How does an antibody cover a surface where hydrocarbon and charge lie side by side? Nonpolar groups benefit from burial, whereas charged groups pay for losing water unless they find a polar partner. Our target, a DUF86 domain-containing protein from the Rhizobium/Agrobacterium group, presents both on a mostly helical site. The binder is an antibody Fv. All structures and outcomes here come from computation, not experiment.

Target sequence: MSLDRRLDHLADMKRAGDAAVDFVSGIQKEDFLTDLKTQHAIGMCLIVIGEATVRLMESYPDFVTDHPDFPWNSIRGLRNRVAHGYFGLDLEIIWETTQITIPELLESIDALKNWRAQGE

Starting binder: VH: QVQLVQSGAEVKKPGSSVKVSCKASGGSSFGVQFSWVRQAPGQGLEYLGWIRLLSGTTKYNEKFKGRVTITADKSTSTAYMELSSLRSEDTAVYYCAREQSSFDLLFYYDDYWGQGTMVTVSS VL: DVVMTQSPLSLPVTLGQPASISCRSSQSSLHSNSSSNLYWFQQRPGQSPRRLIYKASNRDSGVPDRFSGSGSGTDFTLKISRVEAEDVGVYYCMQYRGDTWTFGQGTKLEIK

Predicted structure:
């Protein structure tokens, strides 16, 4: 049983990011803009990503310092904005986040997971 | 903050190719997009295409599809634009621009431009 | 195929006076509840372009508040409330649609 929870938090981020991409798979932007159920599902995915990231940052500050290119503070800001006013956000920006930024985040999460494979 | 430095001016013959580099120094690499724009002498701006630094995803202006190739090296934060089968009308200053999206749901692209690279196509 | 049409193409202005540049898109950039994908760029003589306005009306960081953008659908306007000598240059509108950039032909602003 491992006390190192870094991989657990990265897995939580990845799972929520994968879900967000899946929820918008095969639909058009115009459909998303009028689909309240999908909009809420994406909002929850963004909150989960943010929560997992904050927990990783709080428990492993040296890991954060070692990986300065990962968007730590931007993701924390994401969680705060979604939690405090999701319906005030520009839905086109949320759509673009699902299409561009989340897929790139998923690649960055995979790169972080490989830090152990590199033999540190 | 961020600086973009492009490769030097080039003189090329018709039918050849040119590859222009654009190196970004400073800034982080997440969410970065490089775009290529050209300007023929005395003319307006013309878009060529863009690349996402980390994923390598590209989009091209259909006018240039088949002649333009955009690549990036994420370890050096450098974008490249190669234009093949050069013609005299390809004589222009070629600019790179770097934008960066924020993940905090403020859709804000930082706007940095390289100094431009003059490409002259003549016999 | 998007065509961006600017008017006027040449704009002589007296220092301290307002200036206005129009841009018309052949296709709307609007979605039902979203900002326009319309941008304004400035190119001073001998310099690289610089973005001034994003999403029709938002000023970029460091852009003086005498610059403002407005419009929606197919008709957009860039205004300069009081032209200064440093404002000389060519102004381009650009629409981002279908993951591609389409520039207008440019408006040359000159001090008369």
């Amino acid at each position: 049983m491992s006390l190192d929870r870094r991989l657990d938090h990265l897995a939580d981020m990845k799972r929520a990011g994968d879900a967000a991409v899946d929820f918008v798979s095969g639909i058009q932007k115009e459909d998303f803009l009028t689909d309240l159920k999908t909009q809420h599902a994406i909002g929850m995915c963004l909150i989960v990503i943010g929560e997992a990231t904050v927990r990783l940052m709080e428990s492993y500050p040296d890991f954060v310092t070692d990986h300065p290119d990962f968007p730590w503070n931007s993701i924390r800001g994401l969680r705060n904005r979604v939690a405090h006013g999701y319906f005030g956000l520009d839905l086109e920006i949320i759509w673009e986040t699902t299409q561009i930024t989340i897929p790139e985040l998923l690649e960055s999460i995979d790169a972080l997971k490989n830090w152990r494979a590199q033999g540190e | 903050q961020v600086q973009l430095v492009q490769s030097g001016a080039e003189v090329k013959k018709p039918g050849s190719s040119v590859k222009v580099s654009c190196k970004a120094s400073g800034g982080s690499s997440f969410g970065v997009q490089f775009s290529w724009v050209r300007q023929a002498p005395g003319q307006g701006l013309e878009y060529l295409g863009w690349i996402r630094l980390l994923s390598g995803t590209t989009k091209y202006n259909e006018k240039f599809k088949g002649r333009v190739t955009i690549t990036a090296d994420k370890s050096t934060s450098t974008a490249y634009m190669e234009l093949s089968s050069l013609r005299s009308e390809d004589t222009a200053v070629y600019y790179c621009a770097r934008e960066q999206s924020s993940f905090d749901l403020l859709f804000y692209y930082d706007d940095y431009w390289g100094q431009g690279t003059m490409v002259t196509v003549s016999s | 195929d998007v065509v961006m049409t600017q008017s006027p193409l040449s704009l002589p202005v007296t220092l301290g006076q307002p200036a206005s540049i129009s841009c018309r898109s052949s296709q709307s950039s609007l979605h039902s509840n979203s900002s326009s994908n319309l941008y304004w760029f400035q190119q001073r003589p001998g310099q690289s372009p610089r973005r001034l306005i994003y999403k029709a009306s938002n000023r970029d960081s460091g852009v003086p508040d005498r610059f403002s953008g407005s419009g929606s659908g197919t008709d957009f306007t860039l205004k300069i409330s009081r032209v200064e000598a440093e404002d000389v240059g060519v102004y381009y509108c650009m629409q981002y649609r279908g993951d591609t950039w389409t520039f207008g032909q440019g408006t040359k602003l000159e001090i008369k």

The prefixes H: and L: mark the binder's heavy and light chains, and residues without a prefix belong to the target. Numbering is sequential along each chain rather than by an antibody scheme. Each design is compared with its parent, the best design so far.

There is reason to expect that H:F103L + L:H31Y makes binding to the target stronger. In CDR-H3, H:Leu103 keeps the phenylalanine's backbone hydrogen bond to Ser74 and its packing against Ser74, Ile75, Leu78, Thr101 and Leu105, but gives up Ile102. In CDR-L1, tyrosine rests on Leu33 as histidine does. These contacts do not explain the gain. The design becomes the parent.

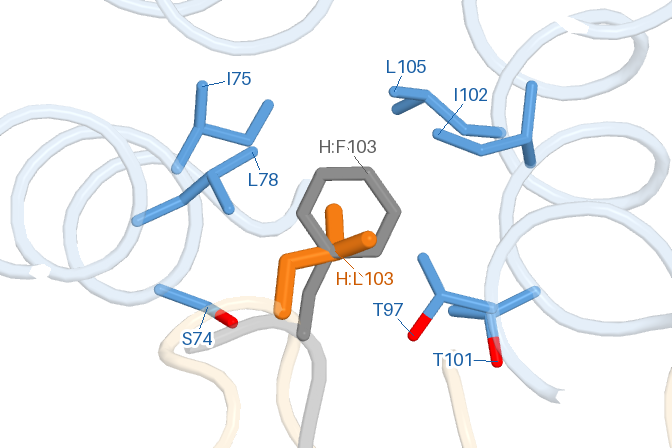
H:F103L beside Ser74, Ile75, Leu78 and Thr101, with the old side chain gray, the new one orange and target residues blue. In every panel, a dashed line is a polar contact in that particular model; only those that persist from model to model count as bonds in the text.

In the predictions, H:S55L + L:G98D + L:D99F appears to improve binding. In CDR-H2, H:Leu55 trades the serine's hydrogen bond to Glu104 for broader packing along Pro103, Glu104 and Glu107. Two previously unengaged CDR-L3 positions join in: L:Asp98 forms a salt bridge with Lys29, and L:Phe99 lies against Glu96 and Ile100. Any of the three could contribute, and all are carried forward.

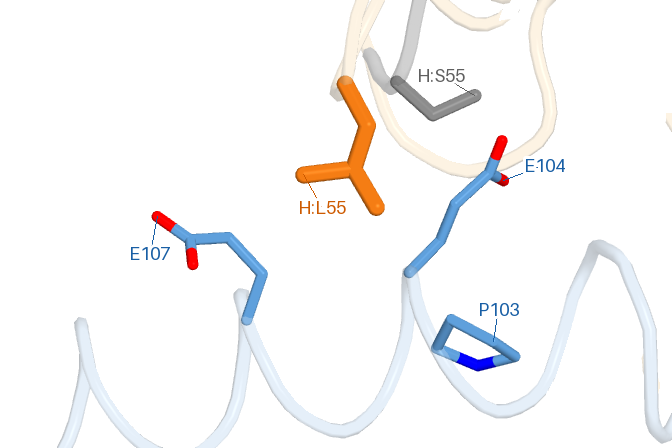
H:S55L beside Pro103, Glu104 and Glu107.

Relative to the parent, H:L103F + H:L105E + L:N37T leaves the predicted association about the same. The restored H:Phe103 adds contact with Thr97 and Ile102. However, H:Glu105 loses the leucine's packing against Leu89 and only grazes Arg81, while L:Thr37 loses the asparagine's faint contact with Glu92. Gains and losses may cancel, and the parent stays.

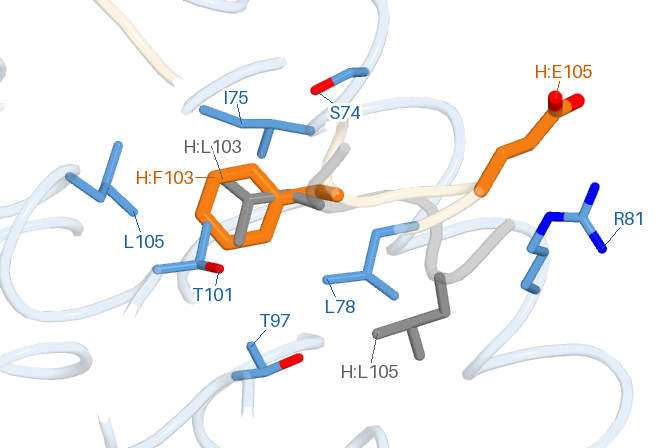
H:L103F + H:L105E with Ser74, Leu78, Arg81 and Thr97.

What is modeled in this case is L:S29D + L:Y31M + L:N37V, and it appears to leave binding essentially unaffected. In the parent, these CDR-L1 residues merely brush the target, L:Ser29 and L:Asn37 at Glu92, and L:Tyr31 at Glu30, Leu33 and Thr34. Their replacements make no lasting contact, so there is probably little to lose. None is kept.

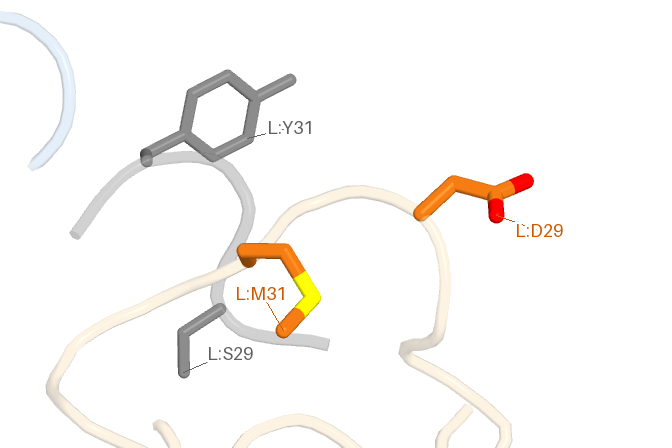
L:Y31M + L:S29D, with the old binder laid onto the new pose and no target residue near enough to draw.

There is reason to expect that H:R52P + H:Y108T + L:Y31F makes binding much weaker. H:Arg52, in CDR-H2, lies against Ile100 and Glu104 and pairs its charge with the latter. Proline, short and neutral, scarcely reaches Glu104. L:Phe31 contacts Leu33, and neither H:Tyr108 nor its replacement engages the target, so losing the arginine is the likeliest cause. We keep the parent.

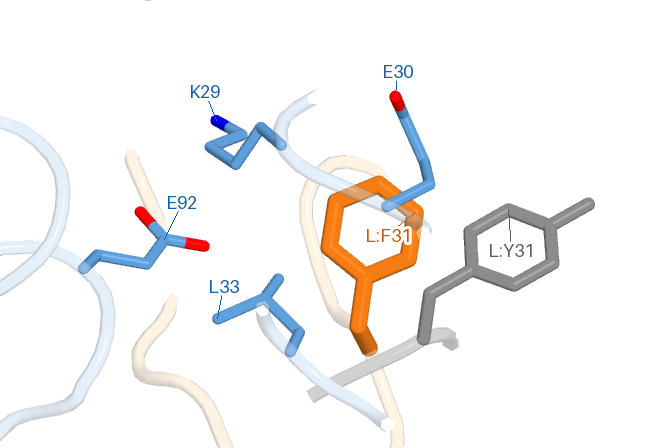
L:Y31F with Lys29, Glu30, Leu33 and Glu92.

H:S102V + H:L106F + L:Y96R appears to have little effect on predicted binding. H:Phe106 reaches Arg81, Leu89, Asp90, Ile93 and Ile94, where leucine has no stable contact. H:Val102 exchanges the serine's hydrogen bond to Ser74 for packing against Pro71 and Ser74 and a backbone hydrogen bond to Thr101. Meanwhile, L:Arg96 loses the tyrosine's contact with Glu96, and H:Leu103 loses its backbone bond to Ser74. New packing need not bring a net gain, and the parent stands.

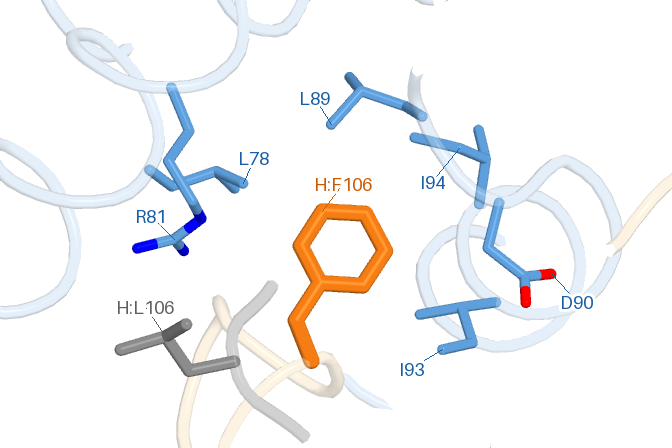
H:L106F among Arg81, Leu89, Asp90, Ile93 and Ile94.

Relative to the parent, H:S101F + H:Y108D + L:N37L strengthens the predicted association. Where asparagine skims Glu92, L:Leu37 settles against Ile93. Threonine and valine make no such contact in the earlier designs, suggesting that leucine's reach matters. Neither new heavy-chain residue holds a target contact, yet H:Leu105 gains Ile93 and Thr97, and H:Leu106 gains Leu89, so CDR-H3 may be seated differently. We cannot divide the credit, and all three substitutions enter the parent.

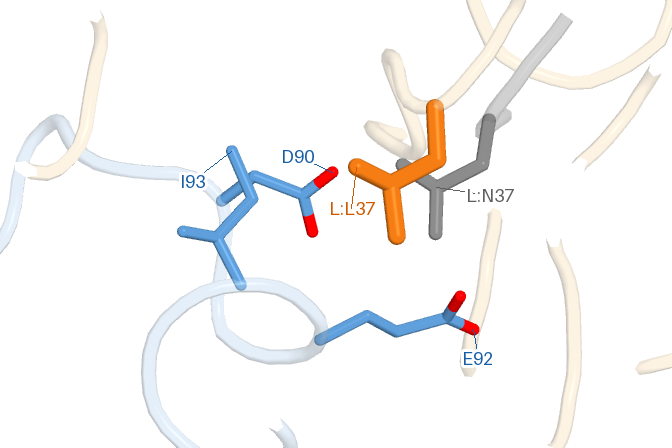
L:N37L beside Asp90, Glu92 and Ile93.

Here we model H:R52Y + H:L106Y + L:S32R, and it appears to impair binding severely. H:Tyr52 still covers Ile100 and Glu104, but lacks the salt bridge to Glu104 and the hydrogen bond to Thr101 that arginine makes in this parent. Packing alone seems insufficient there. In addition, H:Tyr106 keeps Arg81 but loses Leu89, and L:Arg32 adds only a glancing contact with Leu91. The design is set aside.

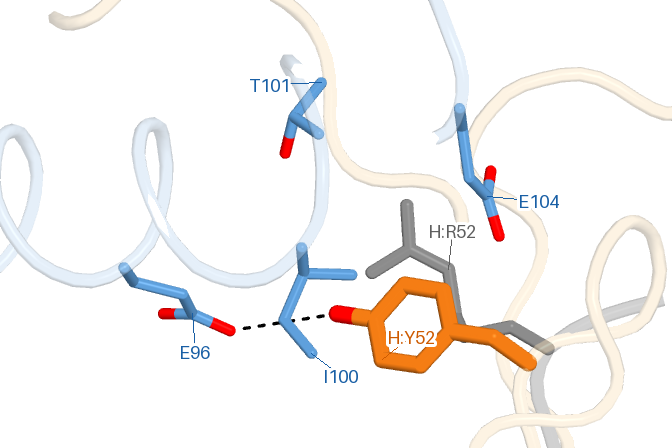
H:R52Y with Glu96, Ile100, Thr101 and Glu104.

There is reason to expect that H:S28R + H:F30Y + H:R52K makes binding far weaker. Lysine preserves the positive charge and the packing, yet forms neither of the arginine's polar links, perhaps because it lacks the broad guanidinium group. In CDR-H1, H:Tyr30 stays against Pro71, Glu104 and Leu105 but swaps packing on Thr101 for a hydrogen bond to its backbone, which may also matter. H:Arg28, like the serine, remains marginal near Asp69. The parent is retained.

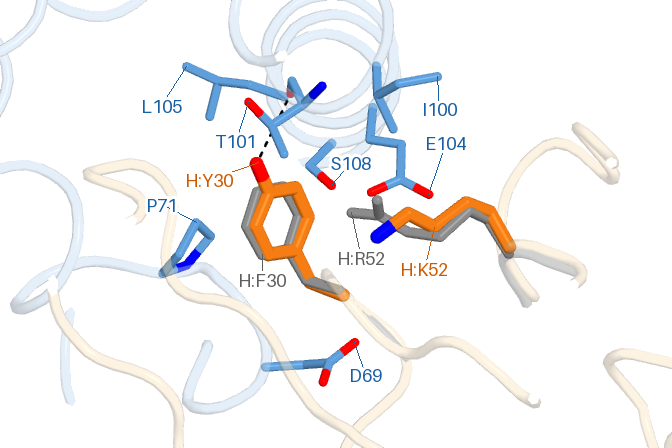
H:F30Y + H:R52K with Pro71, Ile100, Thr101, Glu104 and Leu105.

As computed, H:S28R + H:L103S + L:S36N appears to impair binding. H:Ser103 gives up the leucine's contacts with Ile75, Leu78, Thr101 and Leu105, along with the backbone bond to Ser74. A small polar side chain seems a poor match for a patch that accepts leucine or phenylalanine. L:Asn36 also loses the hydrogen bonds that L:Ser36 makes to Asp90, so the cost may be shared, while H:Arg28 is again peripheral. Nothing is carried forward.

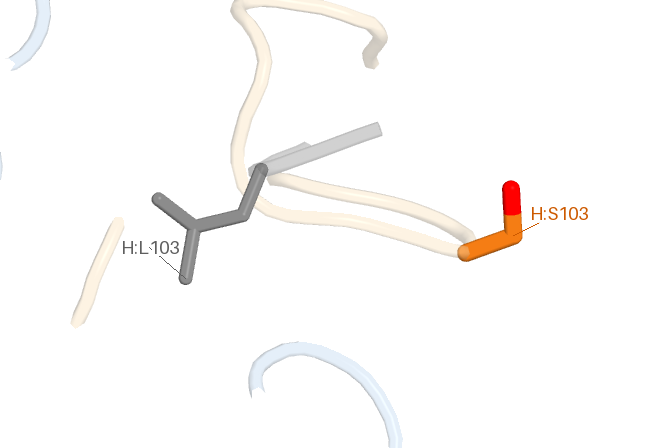
H:L103S, with the old binder laid onto the new pose and no target residue within drawing distance.

Relative to the parent, H:L105Y + L:Y31H weakens the predicted association. H:Leu105 sits among Leu78, Leu89, Ile93 and Thr97. Tyrosine keeps only Ile93 and adds a hydrogen bond to Thr101, while H:Ser102 and H:Asp104 lose their bonds to Ser74, as though the ring displaces the loop. L:His31 retains Leu33 but not Glu30 or Thr34, which the tyrosine covers in this parent. Neither substitution is kept.

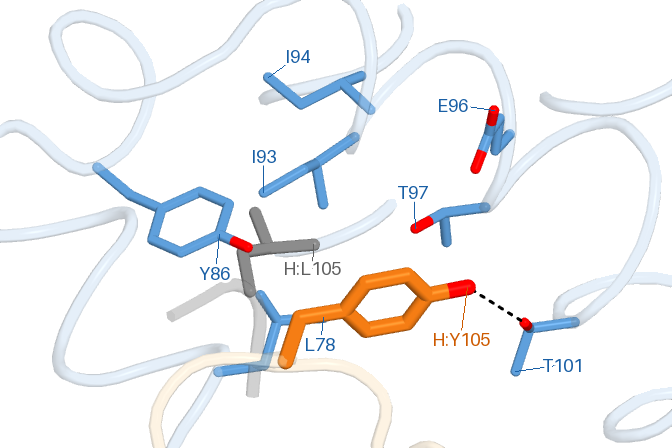
H:L105Y among Leu78, Ile93, Thr97 and Thr101.

What is modeled now is H:R52H + L:S32Y + L:S35K, and it appears to impair binding greatly. Histidine keeps the packing and hydrogen bonds to Glu104, but the salt bridge and the bond to Thr101 disappear, as does the salt bridge from H:Asp104 to Arg81. L:Lys35 loses faint contacts with Asp90 and Glu92. New packing by L:Tyr32 against Leu89 and Ile93 apparently cannot compensate, and the parent stays.

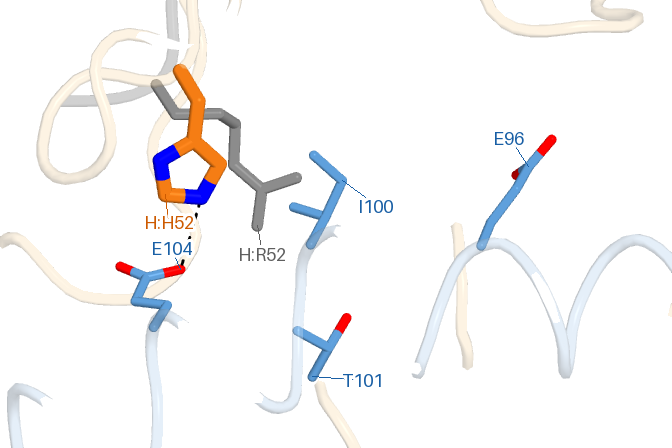
H:R52H with Glu96, Ile100, Thr101 and Glu104.

There is reason to expect that H:G31K + L:F99L makes binding much weaker. L:Leu99 keeps Glu96 and Ile100 but loses Gln99, and H:Lys31, like the glycine, hardly meets the target. These local changes do not readily explain so large an effect. A wider shift is possible, since H:Ser102 and H:Leu103 lose their hydrogen bonds to Ser74 and L:Asp98 comes near the like charge of Glu92. The parent is unchanged.

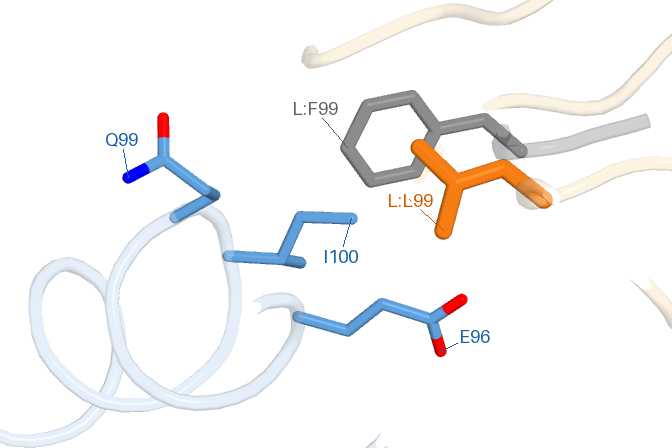
L:F99L beside Glu96, Gln99 and Ile100.

H:L55S + L:S36L appears to impair predicted binding. H:Ser55 regains its hydrogen bond to Glu104 but no longer covers Pro103 or Glu107. L:Leu36, which has no hydroxyl, loses the serine's hydrogen bonding to Asp90. Both losses agree with earlier designs, although neither is isolated, and we keep the parent.

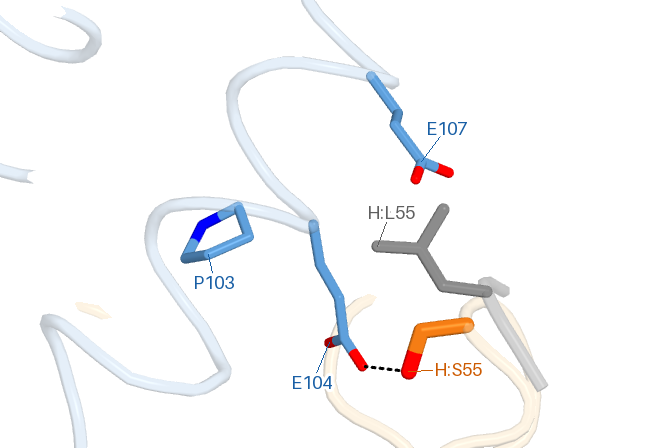
H:L55S beside Pro103, Glu104 and Glu107.

The best design overall carries H:S55L + H:S101F + H:F103L + H:Y108D + L:H31Y + L:N37L + L:G98D + L:D99F. It is predicted to bind far better than the start, and its interface is modeled with confidence.

Final binder: VH: QVQLVQSGAEVKKPGSSVKVSCKASGGSSFGVQFSWVRQAPGQGLEYLGWIRLLLGTTKYNEKFKGRVTITADKSTSTAYMELSSLRSEDTAVYYCAREQFSLDLLFDYDDYWGQGTMVTVSS VL: DVVMTQSPLSLPVTLGQPASISCRSSQSSLYSNSSSLLYWFQQRPGQSPRRLIYKASNRDSGVPDRFSGSGSGTDFTLKISRVEAEDVGVYYCMQYRDFTWTFGQGTKLEIK

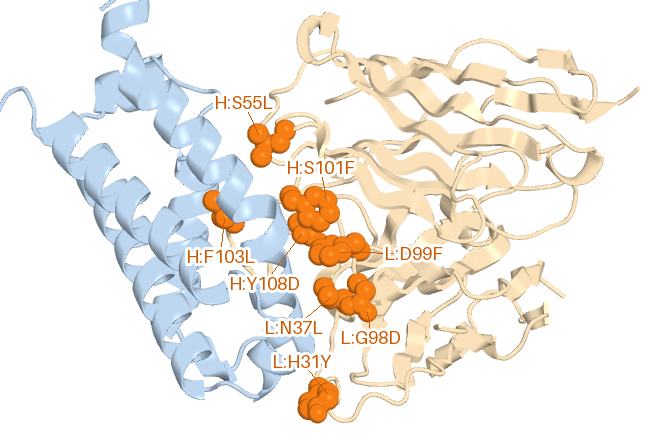
The whole final complex, with the target pale blue, the binder pale orange and side chains that differ from the start as orange spheres.

What does this target want? Because the substitutions come in groups, each preference is an inference. The most consistent is for H:Arg52, which combines packing, a hydrogen bond to Thr101 and a salt bridge to Glu104. The predictions also favor a nonpolar center: leucine or phenylalanine at H:103 against Ile75 and Leu78, H:Leu105 between Leu78 and Ile93, and L:Leu37 on Ile93. Around it, they favor substantial packing side chains in H:Phe30, H:Leu55, L:Tyr31 and L:Phe99, together with polar links from L:Ser36 to Asp90, L:Asp98 to Lys29, H:Asp104 to Arg81, and the CDR-H3 backbone to Ser74.

The predictions argue against replacing H:Arg52, even with lysine. They also discourage shrinking H:Leu103 or H:Leu55 to serine, putting tyrosine at H:105, enlarging L:Ser36, and giving up the ring of L:Phe99.